# Tuning a minibinder against a bacterial SDR oxidoreductase

The target is a bacterial oxidoreductase of the short-chain dehydrogenase/reductase (SDR) family. The site combines aromatic, aliphatic and polar residues on its strands with charged residues on neighboring helices and loops.

Target sequence: MSRNREFAVVTGAASGIGRATAQLLVDKGCWVLAVDKDSQGLEALEAQTGANTLCVDLGDPSDRSRVIAAGEGANYLVNAAGAILLKPIGSVTVEDWRKIQTVNAEAIFFLCQGLGPTIPAGGAIVNLSSSSAKLASTVEAAVYAASKTTILSITRSFAYALANVPVRVNAVCPAIIDTPMQDAVLDQVSSQRGITSEELQISRNASIPMGRPGRPEELARLIWFLLSDGGGYMTGQAINFGGGMVTW

Starting 91-residue minibinder: MSDDDDDDDDDDDERERRRRAALMEIFRSAMRRLRRFADELGIGEEMSPKFDEMERAAEKMDARDLRALLFAVNEMTKIAREEAEEERRRR

This is the structural model for those sequences.
């Protein structure tokens, strides 16, 4: 008797870490529902991998309900959707705060709430946090950092709530990963400092103990480890993936 | 108590309707992909009656059966995509 194909929901799947994760899960034989608001990026992923797609804005609760309905019974949930805001801390508005918290933290909470109880025993959730949840290296990212810290609390709460099923719930805390988001940050910060993006990149690589940024595909393999049997005794954790930048 | 049972049935029906609607949205997109690769392979017109039949059948399915059909469409699309890619490499 053939085994049923495992089912995974991946948010943020049109680019970056989410895209690399969706690709890896397809390669592992999973049926994948790829979720993002970027319809062009989803179309490209679909053409490359055959993944099913759902184009939604996770800032909208009704769109979250569509993801929950389509994802019911998934073995795996990967919450990789997120937005960054780089703004002087004194200039942050209430609207800025609400927008970032809604996309990065609220959406994760309610997707975990809606999908978590439907995940069969032995399934798992991975939430994308950040080294910004543990470090305050760039004050312009304060709202982003707060949202990523909130994800660590959400992760622990759902790990506890789902432990007896069991469904494991972990966060990953990447530092500098080669992604379009990181490219945009590099361009914006280098322009603000009056240096080339190459100069800034050299300086940032030097600050990484391993001397280079991580690749999305490397992080996708860690995510798969946490979802699968390899992570079978890990729940509630906040796992660093930063080339040595954070060691606690 | 029978009133509590009736309320539970209504909630289950609404959850089932939402699940089915979401799966139909995904199914329509998946069928568009399958038709696209079939056209690329030159069999789109030949297969169109079969695809029409699958789409009509899906309209009558519950969420469980629709998910099973969607799984089958995904496998057909994977095969068609791989065949289309192989043909492009030979050219």

All structures and binding effects here are computed, so none is an experimental finding. Each candidate is built on the running best, initially the starting design, and every change is to the binder, whose first and third helices face the target.

## Glutamate in place of Ala22, arginine in place of Asn74

Introduce these changes and what you get is a large decline in predicted binding. Beforehand, Ala22 rests against target Ala69 and Ala70, while Asn74 touches target Trp31 and hydrogen-bonds to target Asn52. Long, charged side chains may fit poorly here, but the candidate cannot be placed reliably, and neither change can be blamed alone.

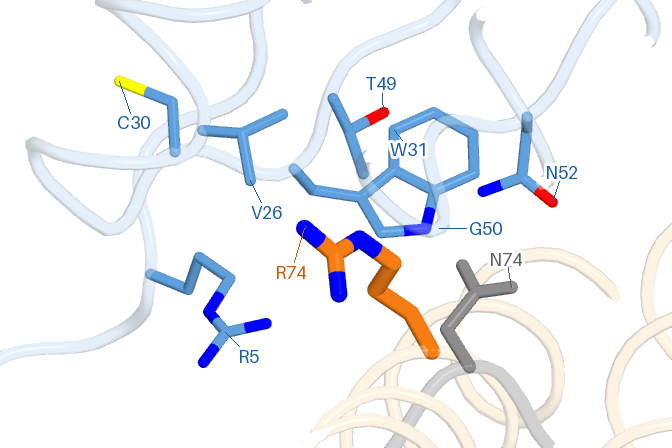
Arginine (orange) in place of Asn74 (gray), with target residues including Trp31 and Asn52 in blue. Throughout, dashed lines are the polar contacts of just the one model drawn; the description keeps to bonds found in a majority of the models.

## Glutamate in place of Arg67

For this variant, predicted affinity holds about steady. On the third helix, Arg67 contacts target Phe7 and hydrogen-bonds to the backbone of target Ala70. Glutamate instead forms a salt bridge with target Arg3, plausibly an even trade. Arginine stays.

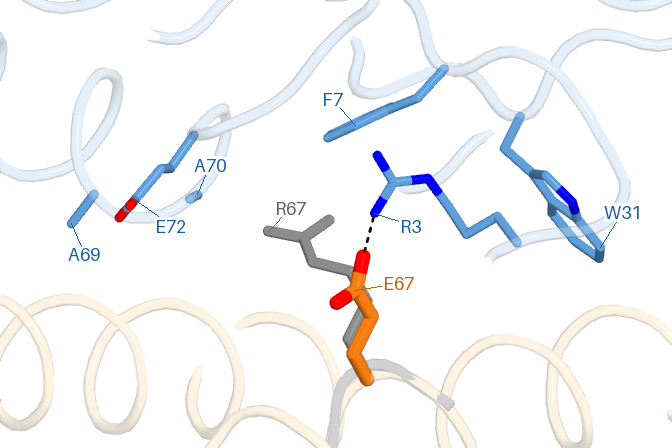
Glutamate in place of Arg67, near target Arg3, Phe7 and Ala70.

## Arginine in place of Phe71

Relative to the running best, this change makes the modelled interaction neither stronger nor weaker. Phe71 lies against target Trp31, whereas arginine finds no lasting partner. That aromatic contact seems dispensable in this design, though the change is not kept.

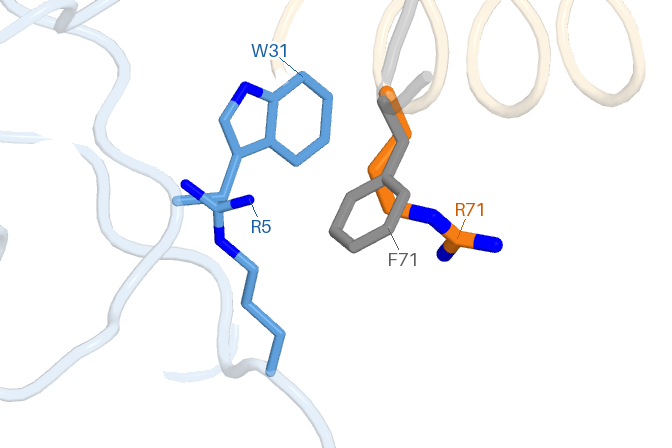
Arginine in place of Phe71, with target Arg5 and Trp31.

## Asparagine in place of Ser29

This change is predicted to leave binding essentially unchanged. Ser29, on the first helix, makes no consistent contact, and asparagine only grazes target Glu46 and Thr53, probably too lightly to matter. Serine stays.

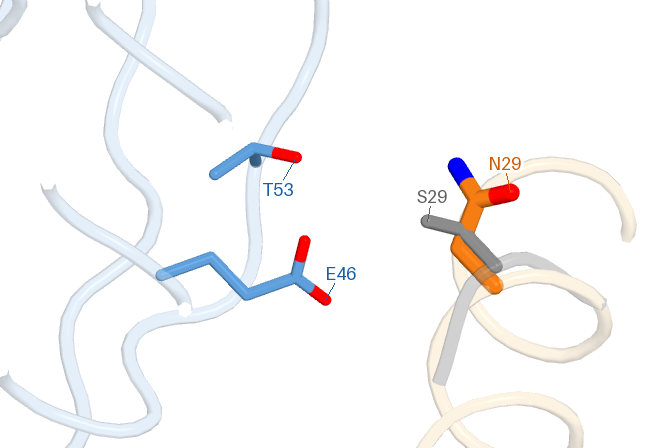
Asparagine in place of Ser29, beside target Glu46 and Thr53.

## Serine in place of Ala22, alanine in place of Ile26

Together these leave the binder's predicted hold far looser. Serine brings a hydroxyl to the nonpolar patch at target Ala69 and Ala70, while alanine removes the bulk that Ile26 sets against target Leu33 and Asn52. Lost hydrophobic contact is a reasonable guess, with no dependable bound structure to confirm it.

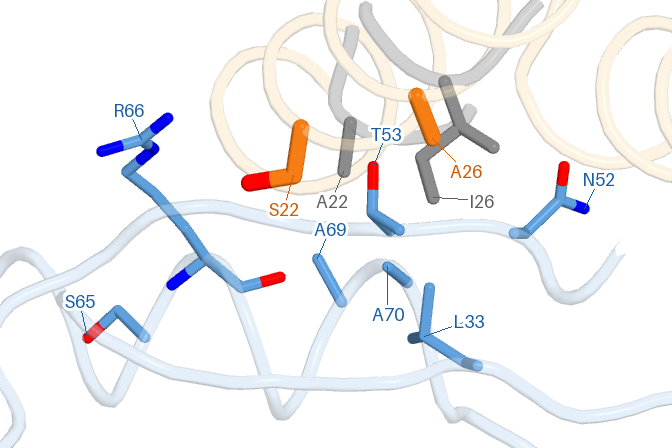
Serine in place of Ala22 and alanine in place of Ile26, with target Leu33, Asn52, Ala69 and Ala70.

## Alanine in place of Lys78

For this change, the model expects binding to rise, and the candidate becomes the running best. Neither side chain steadily touches the target, and binder Arg67 loses its contact with target Phe7, so contacts do not explain the gain. Alanine may stabilize the third helix or ease repulsion from target Arg5.

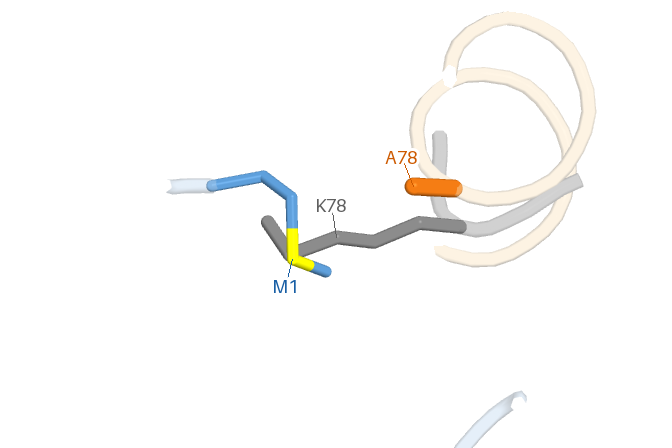
Alanine in place of Lys78, with target Met1.

## Valine in place of Ala22

Introduce valine and what you get is an improvement in predicted binding. It keeps alanine's contacts with target Ala69 and Ala70 and also reaches target Leu54 and Arg66, although binder Ile26 parts from target Leu33. A little more nonpolar volume appears to fill spare room. Valine is carried forward.

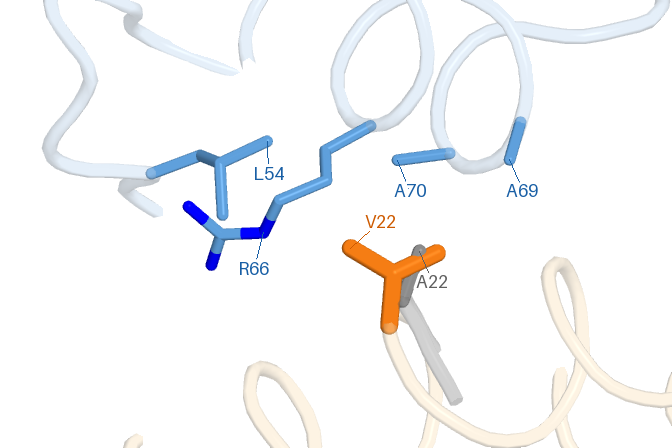
Valine in place of Ala22, among target Leu54, Arg66, Ala69 and Ala70.

## Leucine in place of Arg19, tyrosine in place of Val22

For this variant, computed affinity declines sharply, and no trustworthy binding arrangement emerges. Arg19 touches target Ala69 and forms a salt bridge with target Glu72, which leucine cannot do. Tyrosine may also overfill the space valine occupies, but the two effects cannot be separated.

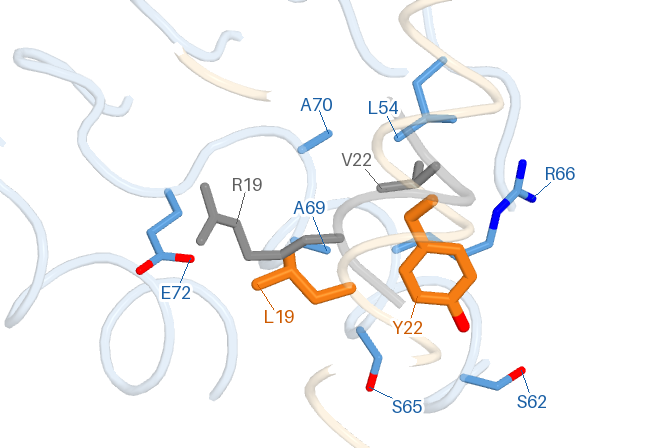
Leucine in place of Arg19 and tyrosine in place of Val22, with target Leu54, Arg66, Ala69 and Glu72.

## Alanine in place of Glu75, lysine in place of Arg81

Relative to the running best, this pair makes the predicted interaction weaker. Alanine gives up the salt bridge from Glu75 to target Arg5. Lysine exchanges arginine's contact with target Thr49 for a hydrogen bond to the backbone of target Gln48. The missing charge pair is a plausible cause, though either change could contribute.

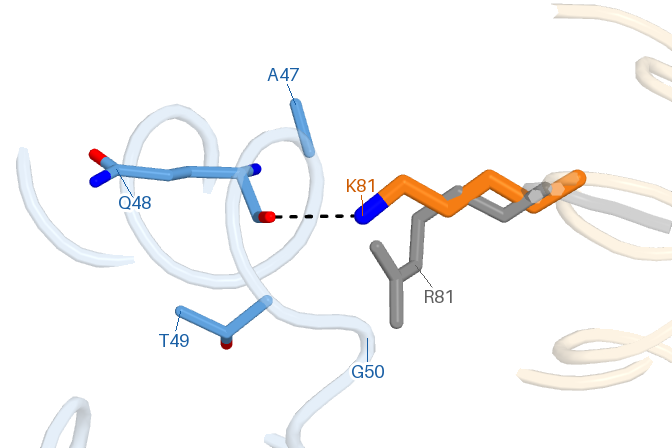
Lysine in place of Arg81, near target Gln48 and Thr49.

## Lysine in place of Ser29, phenylalanine in place of Asn74

These changes are predicted to strengthen binding, and both are kept. Ser29 by now hydrogen-bonds to target Glu46; lysine bonds instead to the backbone of target Thr53. Phenylalanine sacrifices asparagine's hydrogen bond to target Asn52 but settles against target Phe7, Trp31 and Asn52. A ring should suit those aromatic neighbors, although the credit belongs to the pair. Binder Arg33 also gains a hydrogen bond to target Asn52, perhaps compensating for the lost one.

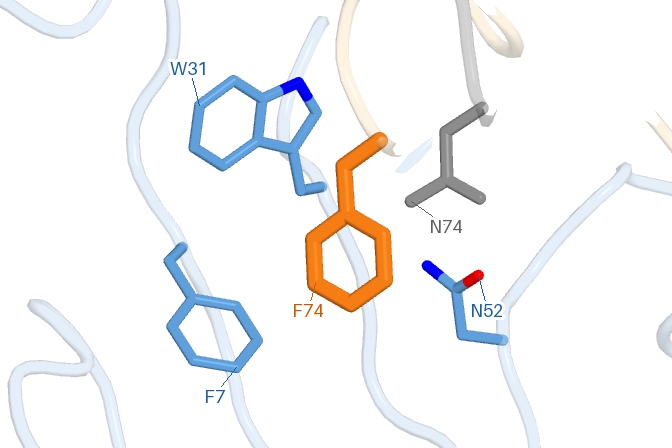
Phenylalanine in place of Asn74, with target Phe7, Trp31 and Asn52.

## Methionine in place of Ile26, phenylalanine in place of Glu82

This pair leaves the modelled hold looser than that of the running best. Methionine touches target Ala70, as isoleucine now does, but phenylalanine abandons the salt bridge from Glu82 to target Arg5 and finds no substitute. Binder Val22 also loses target Leu54, and binder Lys29 its bond to target Thr53. New backbone hydrogen bonds elsewhere apparently fail to compensate.

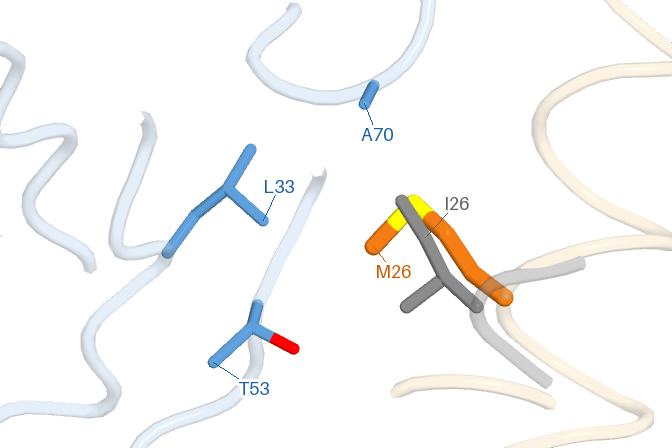
Methionine in place of Ile26, with target Leu33, Thr53 and Ala70.

## Glutamate in place of Arg19, tyrosine in place of Phe37

For these changes, the model expects binding to rise, and both join the running best. The contacts offer little explanation. Glutamate still touches target Ala69 but replaces the salt bridge to target Glu72 with a normally unfavorable meeting of like charges. Tyrosine just brushes target Gly50, where phenylalanine has no regular partner.

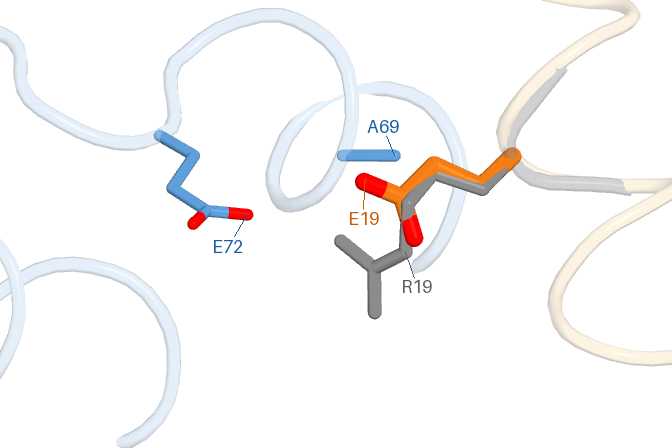
Glutamate in place of Arg19, beside target Ala69 and Glu72.

## Histidine in place of Tyr37, lysine in place of Phe71

For this variant, predicted affinity declines steeply. Histidine loses the light touch on target Gly50. Phe71 now contacts target Arg3, Phe7 and Trp31, of which lysine retains only Trp31. Since arginine at position 71 is tolerated in the starting design, the ring may matter more in its present surroundings, or histidine may account for much of the loss.

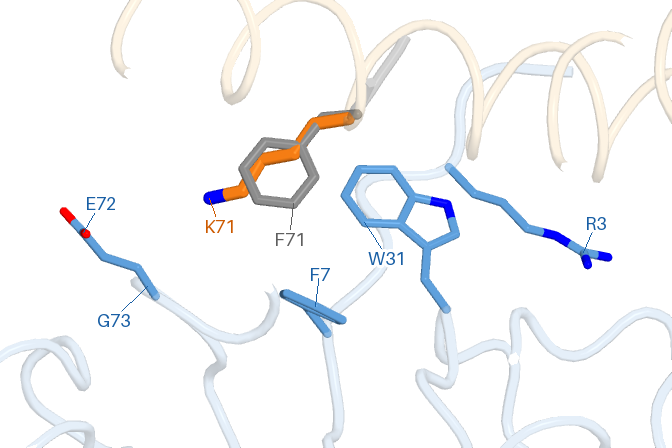
Lysine in place of Phe71, with target Arg3, Phe7 and Trp31.

## Valine in place of Leu70, arginine in place of Phe74

Relative to the running best, these make the computed interaction far weaker, with no reliable placement on the target. Leu70 has no persistent target contact at this stage, though valine could disturb its helix. Arginine puts a charge where Phe74 meets target Phe7, Trp31 and Asn52. Both candidates carrying Arg74 fare badly, which is suggestive, but each includes another change.

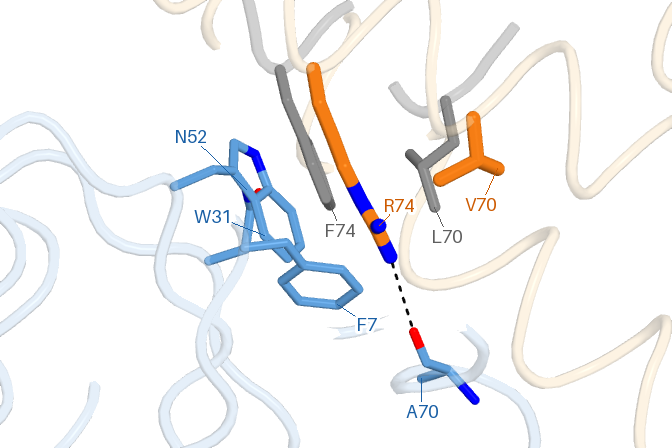
Valine in place of Leu70 and arginine in place of Phe74, with target Phe7, Trp31, Asn52 and Ala70.

## Leucine in place of Glu75, glycine in place of Ala78

This combination is predicted to weaken binding greatly, leaving the bound geometry uncertain. Glu75 lies against target Asn4, forms a salt bridge with target Arg5 and hydrogen-bonds to target Trp31; leucine can make neither polar interaction. Ala78 only skims target Arg5, but flexible glycine may loosen the helix.

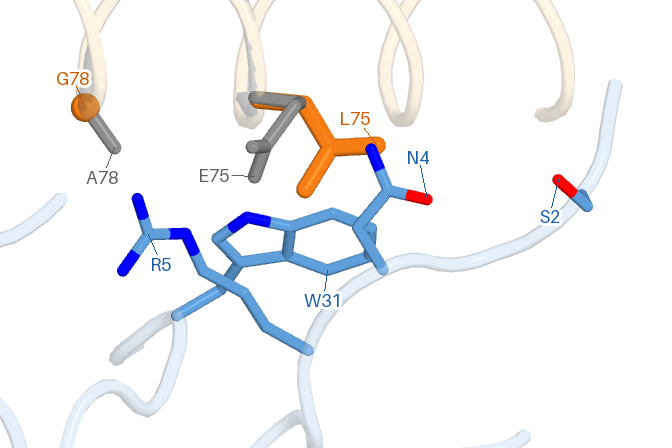
Leucine in place of Glu75 and glycine in place of Ala78, laid onto the earlier design's pose, with target Asn4, Arg5 and Trp31.

## Methionine in place of Val22, isoleucine in place of Ala72

These changes leave the predicted hold much looser. In the running best, Val22 sits against target Leu54 and Arg66, and Ala72 against target Met1. Both replacements are larger, so crowding is possible, but there is no credible model of the complex in which to check.

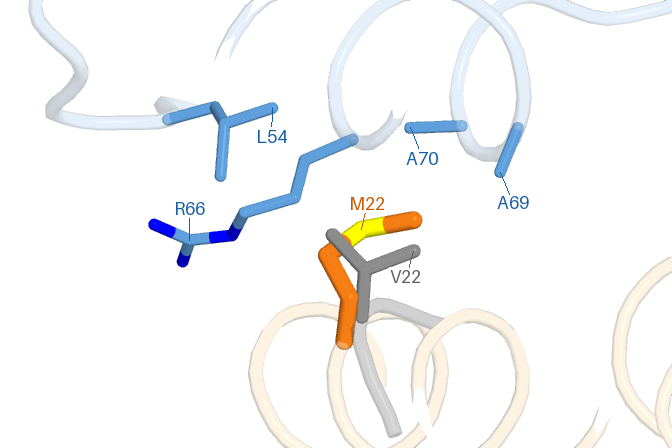
Methionine in place of Val22, with target Leu54, Arg66, Ala69 and Ala70.

## The final design

The overall best is the candidate that adds Glu19 and Tyr37 to the earlier Ala78, Val22, Lys29 and Phe74. It is predicted to bind far better than the starting design, with a confidently modelled interface.

Final sequence: MSDDDDDDDDDDDERERRERAVLMEIFRKAMRRLRRYADELGIGEEMSPKFDEMERAAEKMDARDLRALLFAVFEMTAIAREEAEEERRRR

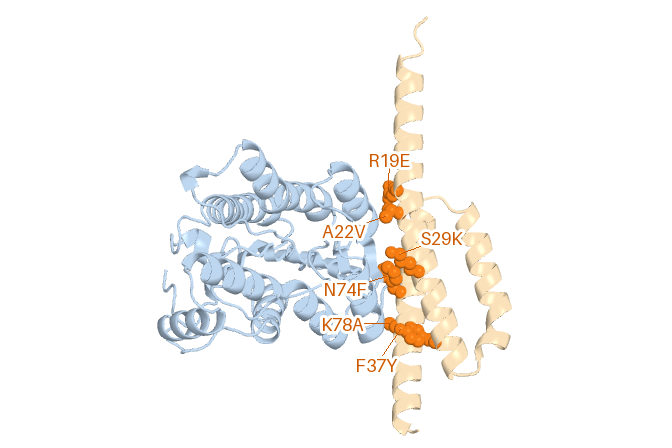
The final complex, with the target pale blue, the binder pale orange and side chains that differ from the start as orange spheres.

## What this target wants from a binder

On the binder's first helix, the predictions favor a compact nonpolar residue at position 22, facing target Leu54 and Arg66. Valine improves on alanine by itself, while glutamate, serine, tyrosine and methionine each appear in much poorer double changes. Binder Ile26 covers target Ala70, and polar contacts complete this face: binder Glu25 with target Arg66, binder Lys29 with the backbone of target Thr53, and binder Arg33 with target Glu46 and Asn52. Binder Glu19 and Tyr37 are favored together, for unclear reasons.

On the third helix, the predictions favor aromatic rings at 71 and 74 against target Phe7 and Trp31, glutamates at 75 and 82 beside target Arg5, and alanine over lysine at 78. Of these preferences, only the last rests on an isolated gain. Binder Arg67 and Arg81 add hydrogen bonds to the target backbone.

The modelled results argue against bulk or polarity at 22, arginine at 74, and removal of the acidic partners of target Arg5, although each warning comes from changes made in pairs.